The target is the Arrestin-like N-terminal domain-containing protein from Marinimicrobia bacterium.

Target sequence: MKRLIVLILLMAGTPTAQPAPLFEIDVRLRVVNSDMLYVVVQVDNRSGRKVTELAGYITESKPKERIVSEQRIVHVHPYDPVLTDGQTTIRGYTYPFEVSMDHRFRYHISRVTFRNDNRVFAWSPSDGLIRVE

Starting nanobody, numbered sequentially along the chain: QVKLQESGGGLVQPGESLTLSCAVSVRLSPDWVMGWYRQAPGKQREMVASIILDDFTNYLDSVKGRFTVSRDNTKNTVKLQMNSLKPEDTAIYYCNANRNSSSGDYNYWGQGTQVTVSS

Backbone model:
């Protein structure tokens, strides 16, 4: 008697080995009494490379992801000290505090450059580096 | 125009402490990023510590637990407490003030103060 072994492939959420993201982004909100909403953007450089420029946009969106504002934030200017691997950079932007607390703030890297590389990239967790220049 | 003036550098022995101070010529709102950078001979200037919103801090990994950045808005000063100093902390230390806004990006540096840790 031959046993028919039916191989049941349990593929519930099979993780593919993904490399660690080149950058980690954390966006925090802080209400300052009677005045302002501070939006604080932290970017961790995990690329293994020296970052010579890092810039992007904070987007403010209402529920269902309708974008209502964009603000440019530069974390590393070309004339600033390089952001080395493992270092973190923090920038903030101030918004008037009169708005519903249900707005969502996200940061999007639109421009990153590296030491000894003349190419310019955008970056996202899903697409990685995309050459834009 | 923002002017930054560092003080408190000097020559110390390993394991000793120093407090660096940065006098700021005007009051800066909490959304300015205040930072300390250092540059050793032959090396790149590197961020050591930064502070925004008076309590949101970041540190270079090699100084975590030894250095503390703080900001005193009543005195318009930013301080770097440096404990358990090592020879590898020898550098010129620079104060930095940074802000992004709709009217532009602002970036100011002090002239630096020397810290030397000898054995």
């Amino acid at each position: 008697m031959k046993r028919l072994i039916v191989l049941i492939l349990l593929m519930a959420g099979t993780p593919t080995a993904q490399p660690a993201p080149l950058f980690e982004i954390d966006v925090r909100l802080r209400v300052v009494n009677s005045d302002m909403l501070y939006v604080v953007v932290q970017v961790d450089n995990r690329s293994g490379r020296k970052v010579t420029e890092l810039a992007g946009y904070i987007t403010e969106s209402k529920p269902k992801e309708r974008i209502v504002s964009e603000q440019r934030i530069v974390h590393v200017h070309p004339y600033d000290p390089v952001l080395t691997d493992g270092q973190t950079t923090i920038r903030g932007y101030t918004y008037p505090f009169e708005v519903s607390m249900d707005h969502r703030f996200r940061y999007h890297i639109s421009r990153v450059t590296f030491r000894n590389d003349n190419r310019v990239f955008a970056w996202s967790p899903s697409d990685g580096l995309i050459r834009v220049e | 125009q923002v002017k930054l003036q560092e003080s408190g550098g000097g020559l110390v022995q390993p394991g000793e402490s120093l407090t660096l101070s940065c006098a700021v010529s005007v009051r800066l709102s909490p959304d300015w990023v205040m930072g300390w950078y250092r540059q050793a001979p032959g090396k790149q200037r590197e961020m050591v510590a930064s502070i925004i919103l008076d309590d949101f801090t970041n540190y270079l990994d090699s100084v975590k637990g030894r250095f503390t950045v703080s900001r005193d808005n009543t005195k318009n000063t930013v301080k770097l407490q440096m404990n358990s100093l090592k020879p590898e902390d020898t550098a010129i230390y620079y104060c930095n003030a940074n802000r992004n806004s709709s009217s532009g990006d602002y970036n100011y540096w002090g002239q630096g103060t020397q810290v030397t840790v000898s054995s």

All structures here are computed, and every gain, loss or tie in binding is a prediction, not a measurement.

What does Asn58His do to the starting design, our current lead? The nanobody's Asn58, in CDR2, hydrogen-bonds to the backbone of target Thr88 and lies against Thr88 and Ile90.

Result: The replacement is predicted to be harmless, and the lead stands. Histidine also hydrogen-bonds to Thr88 and touches both residues, so it probably does the same job.

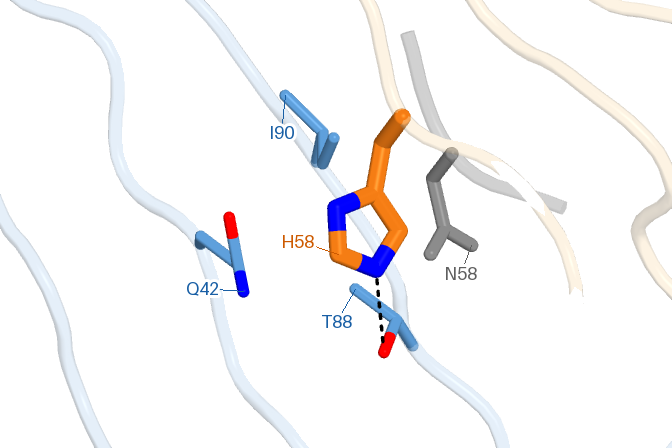
Asn58His near target Gln42, Thr88 and Ile90, with the old side chain gray, the new one orange and target residues blue. In every panel, a dashed line is a polar contact in that particular model; the discussion ignores those that don't recur across predictions.

How does Phe56Ala fare? This CDR2 ring rests on target Arg28 and Val40.

Result: The design ranks far lower and yields no reliable bound pose. A methyl group probably cannot replace the ring's broad contact.

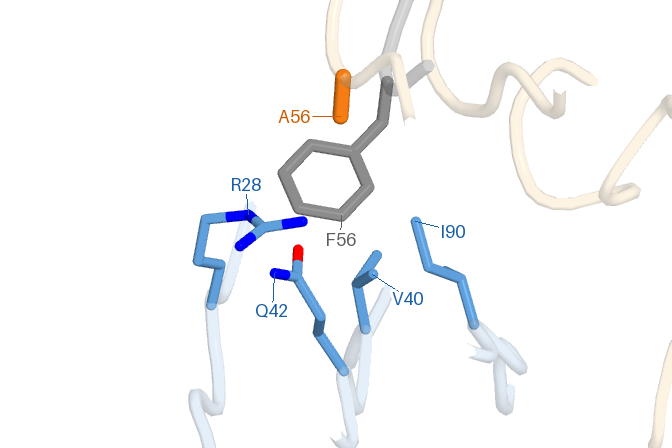
Phe56Ala with target Arg28, Val40, Gln42 and Ile90.

What about Pro30Lys in CDR1, where proline sits against target Tyr38?

Result: It is predicted to be harmful. Lysine makes no lasting contact, suggesting that a flexible, charged chain suits the tyrosine less well than a compact, nonpolar one.

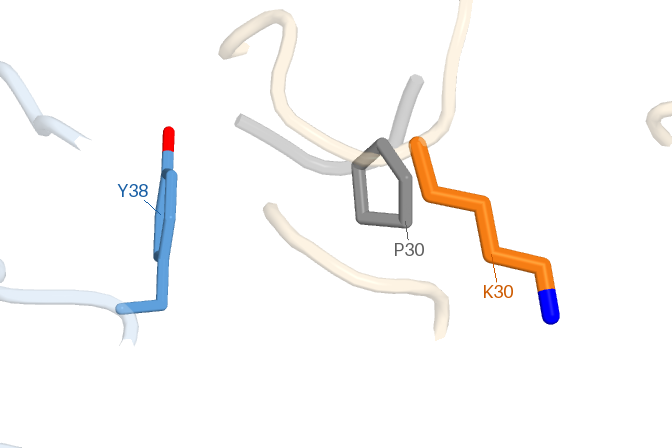
Pro30Lys beside target Tyr38.

What happens with Asn58Ser + Ser102Gly? Asn58 contacts target Thr88 and Ile90, while Ser102 in CDR3 grazes target Tyr93.

Result: The pair ranks level with the current lead and is not kept. Ser58 retains only Ile90, and the Gly102 backbone hydrogen-bonds to Tyr93. The loss and gain may cancel, or both may matter little.

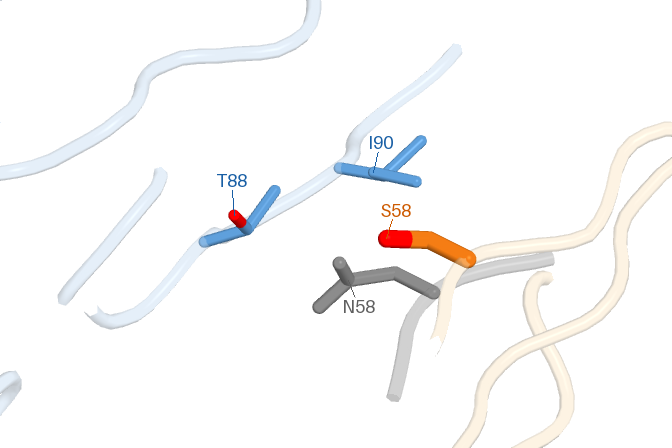
Asn58Ser with target Thr88 and Ile90.

How does Asn58Gln compare? It lengthens the amide side chain that meets target Thr88 and Ile90.

Result: It is predicted to be harmless, leaving the lead unchanged. Glutamine stays on Ile90 but hydrogen-bonds to target Gln42 instead, so the bond to Thr88 appears replaceable.

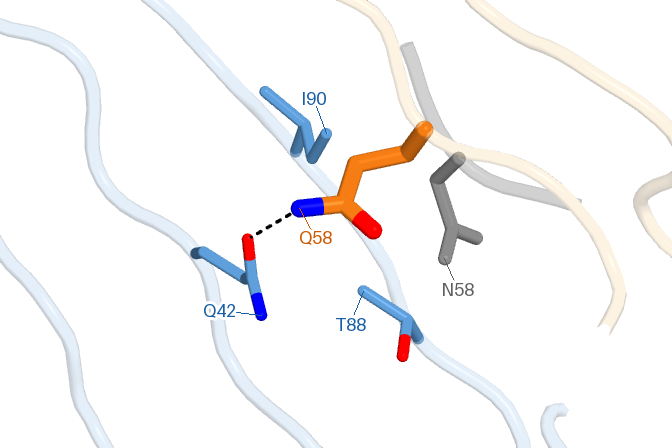
Asn58Gln among target Gln42, Thr88 and Ile90.

What follows from Pro30Ser, at the proline resting on target Tyr38?

Result: This design is inferior by the score. Serine only brushes the tyrosine. As with lysine, giving up a nonpolar contact may be the cost.

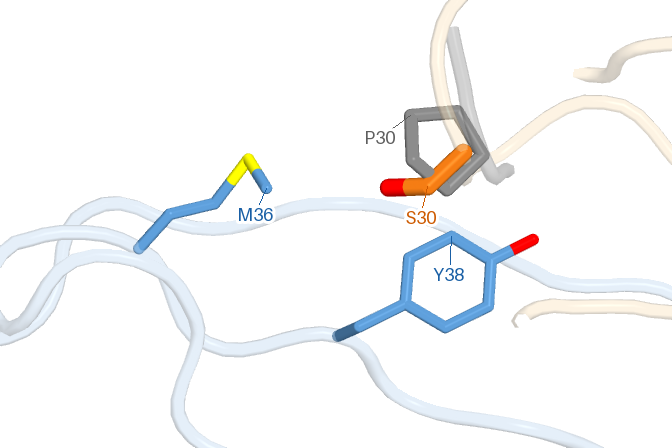
Pro30Ser near target Met36 and Tyr38.

What is the effect of Val33Glu? This CDR1 valine leans on target Arg91.

Result: The design ranks lower, although glutamate forms a salt bridge with Arg91. The bridge may not repay the loss of nonpolar packing and the cost of pulling a charge out of water.

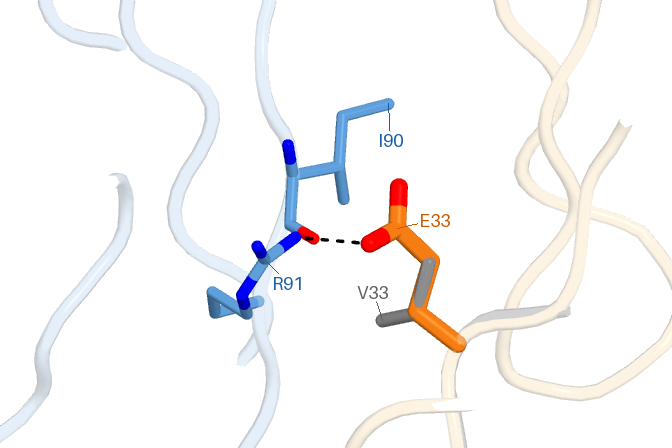
Val33Glu beside target Ile90 and Arg91.

How does Ser101His fare in CDR3, where serine skims target Tyr93?

Result: The ranking holds steady, and the lead stays. Histidine's contact with Tyr93 is just as faint, so this side chain probably contributes little.

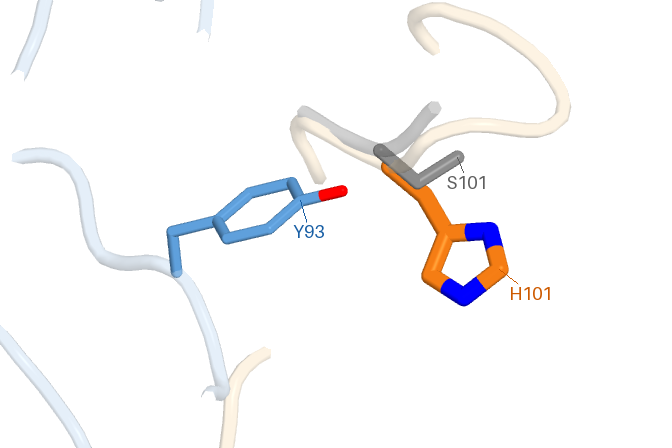
Ser101His near target Tyr93.

And Thr57Asn, at a CDR2 residue in marginal contact with target Ile90?

Result: The replacement is predicted to be harmless but is not adopted. Asparagine has no persistent partner, and there was apparently little contact to lose.

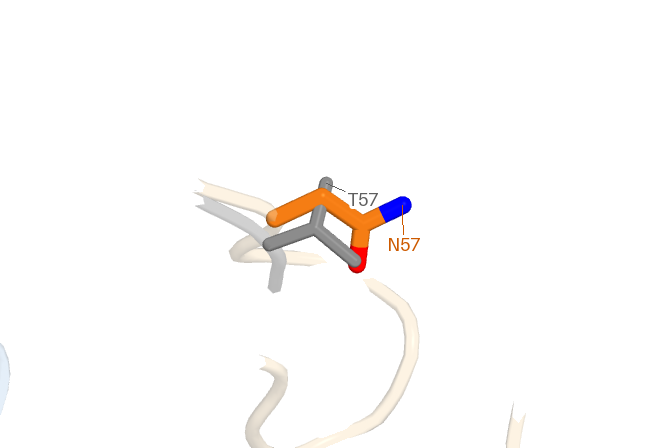
Thr57Asn, with no target residue close enough to be drawn.

What does Asp55Glu + Asn100Gln do? Asp55 in CDR2 forms a salt bridge with target Arg30. Asn100 in CDR3 touches target Ile73 and hydrogen-bonds to the backbone of target Val74.

Result: The pair is predicted to be helpful and becomes the current lead. Glu55 keeps the salt bridge, while Gln100 keeps its contacts and also packs against Val74. Elsewhere, nanobody Val33, Asp105 and Asn107 lose packing on target Arg91, His77 and Tyr79, respectively. Longer side chains may reach the same partners more comfortably, but neither replacement can be credited alone.

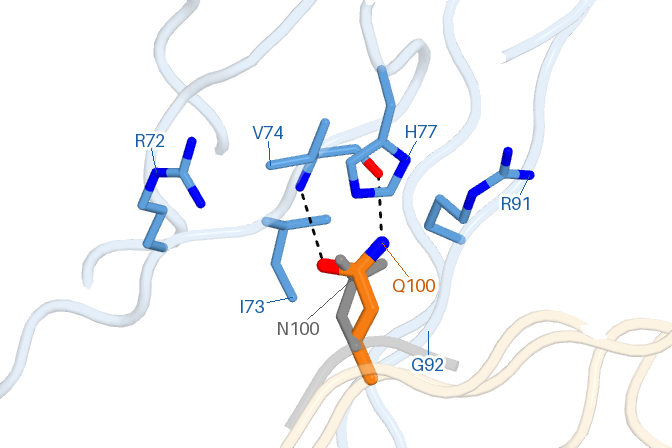
Asn100Gln with nearby target residues, including Ile73, Val74 and His77.

What happens when Phe56Glu puts a negative charge in place of the ring on target Arg28 and Val40?

Result: The design is far inferior by the score. Glutamate forms salt bridges with target Arg28 and Arg30 but loses Val40. Nanobody Glu46 and Met47 newly contact target Gln87 and Thr88, which may mean the pose shifts. Together with the alanine design, this suggests a need for a large nonpolar surface that charge cannot meet.

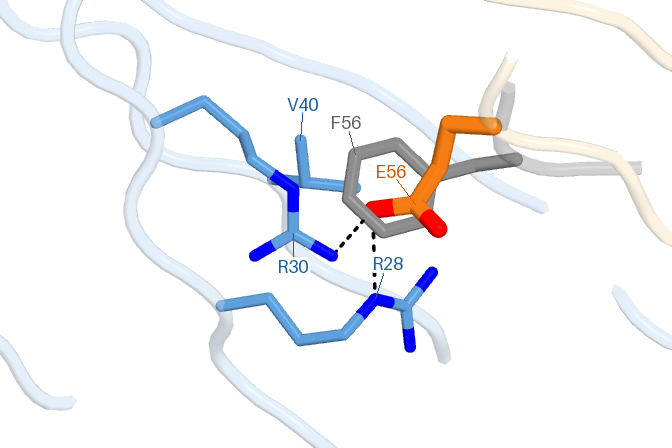
Phe56Glu with target Arg28, Arg30 and Val40.

How does Leu53Phe compare? This CDR2 leucine nestles against target Arg30, Tyr38 and Val40.

Result: It ranks higher and is carried forward as the current lead. Phenylalanine leaves Arg30, keeps Tyr38 and Val40, and reaches target Gly92 and Tyr93; nanobody Ile52 also meets Gly92. Nanobody Asp31 loses its contacts with target Tyr38 and Thr94, and Ser102 loses a backbone hydrogen bond to Tyr93. Glycine leaves room on the strand's surface, and covering it with a flat ring likely outweighs those losses.

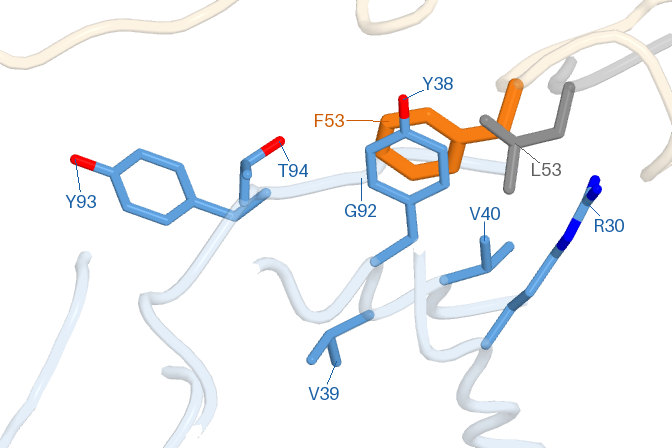
Leu53Phe with nearby target residues, including Tyr38, Val40, Gly92 and Tyr93.

What about Ser50Ile, where the CDR2 serine just reaches target Ile90?

Result: It is predicted to be very harmful. Isoleucine hardly touches Ile90 either, so the contacts do not explain the drop. The branched side chain might crowd its neighbours within the nanobody.

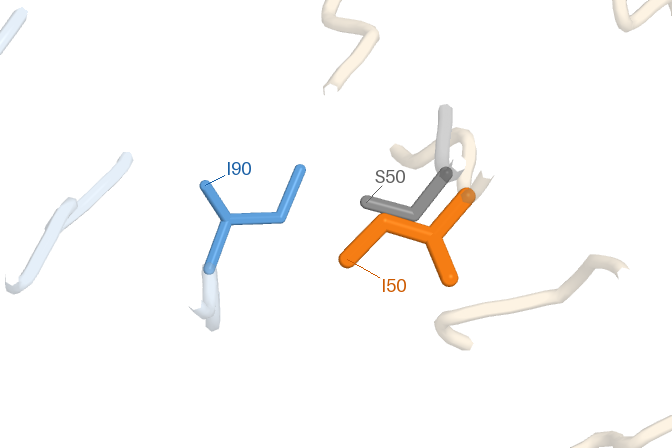
Ser50Ile near target Ile90.

What comes of Ile51Val, at a CDR2 position with no regular target contact?

Result: The design ties with the current lead, which is retained. Valine only grazes target Ile90, and this conservative trim probably leaves the interface much as it was.

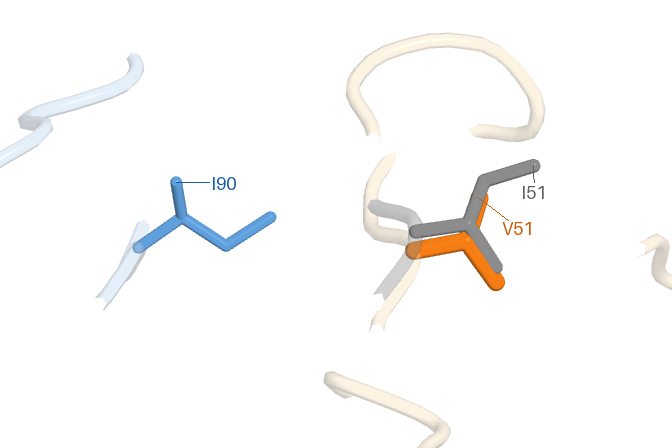
Ile51Val near target Ile90.

How does Pro30Ala fare? In the current lead, the proline only brushes target Tyr38.

Result: It is predicted to be harmless, and proline stays. Alanine makes the same light contact. Being small and nonpolar may suffice, but lysine and serine were tried when this contact was firmer, so the comparison is imperfect.

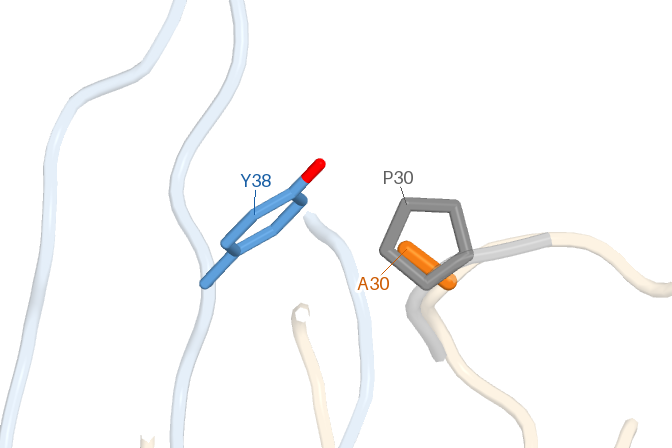
Pro30Ala beside target Tyr38.

What is the effect of Val33Leu? In the current lead, the valine again rests on target Arg91.

Result: Superior by the score, this design becomes the current lead. Leucine packs against both Arg91 and target Ile90, though nanobody Ile52 loses contact with target Val40. Given the glutamate result, the site seems to reward nonpolar reach more than charge pairing.

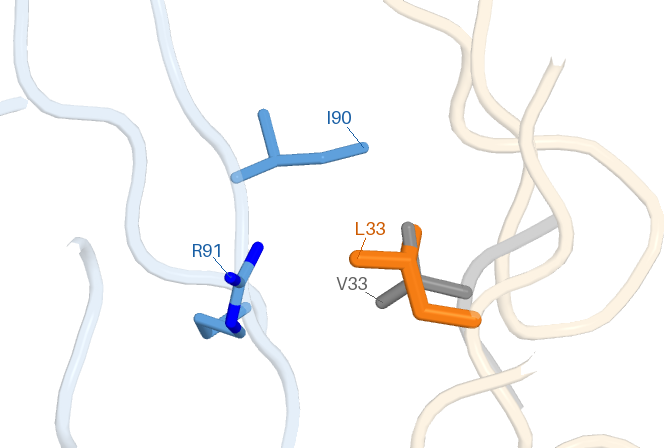
Val33Leu with target Ile90 and Arg91.

What does Ser50Ala + Asn58Tyr do? Ser50 skims target Ile90, while Asn58 lies against Ile90 and Thr88 and hydrogen-bonds to the latter's backbone.

Result: The pair ranks far lower. Ala50 still skims Ile90, but Tyr58 keeps only its packing on Thr88. Every tolerated residue at position 58 retained Ile90, so losing it may matter. However, position 50 was also sensitive to replacement, and the two effects cannot be separated.

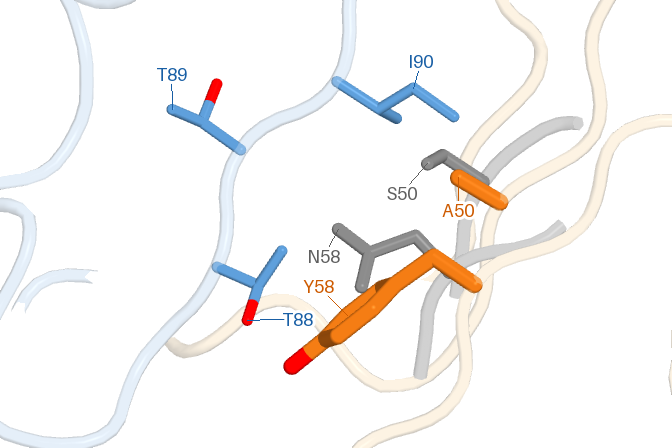
Asn58Tyr + Ser50Ala near target Thr88, Thr89 and Ile90.

The best design overall carries Val33Leu + Leu53Phe + Asp55Glu + Asn100Gln. It ranks far higher than the start, and its interface is predicted with confidence.

Final sequence: QVKLQESGGGLVQPGESLTLSCAVSVRLSPDWLMGWYRQAPGKQREMVASIIFDEFTNYLDSVKGRFTVSRDNTKNTVKLQMNSLKPEDTAIYYCNANRQSSSGDYNYWGQGTQVTVSS

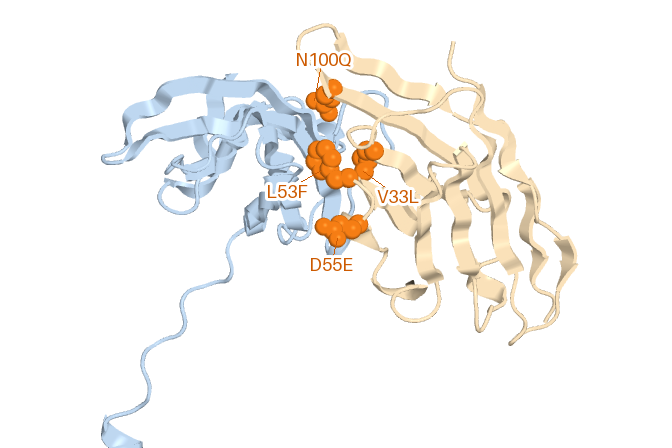
The final complex, with the target pale blue, the nanobody pale orange and side chains that differ from the start as orange spheres.

What does this target want from a binder? The predictions chiefly favor nonpolar coverage of its strands. On the nanobody, that means an aromatic ring at 56 against target Arg28, Arg30 and Val40, another at 53 over target Tyr38, Val40, Gly92 and Tyr93, and leucine at 33 against target Ile90 and Arg91.

Around these, the predictions favor glutamate at 55 for target Arg30 together with glutamine at 100 for the backbone of target Val74. Position 58 accepts several polar side chains that stay on target Ile90. Nanobody Tyr37 and Arg45 on target Pro81, Asp105 on His77 and Asn107 on Tyr79 extend the modelled interface onto a loop, though none was varied.

The predictions argue for keeping serine at 50 and a compact, nonpolar residue at 30. Avoid shrinking Phe56, and avoid trading the packing at 33 or 56 for a negative charge, even though target arginines offer salt bridges at both.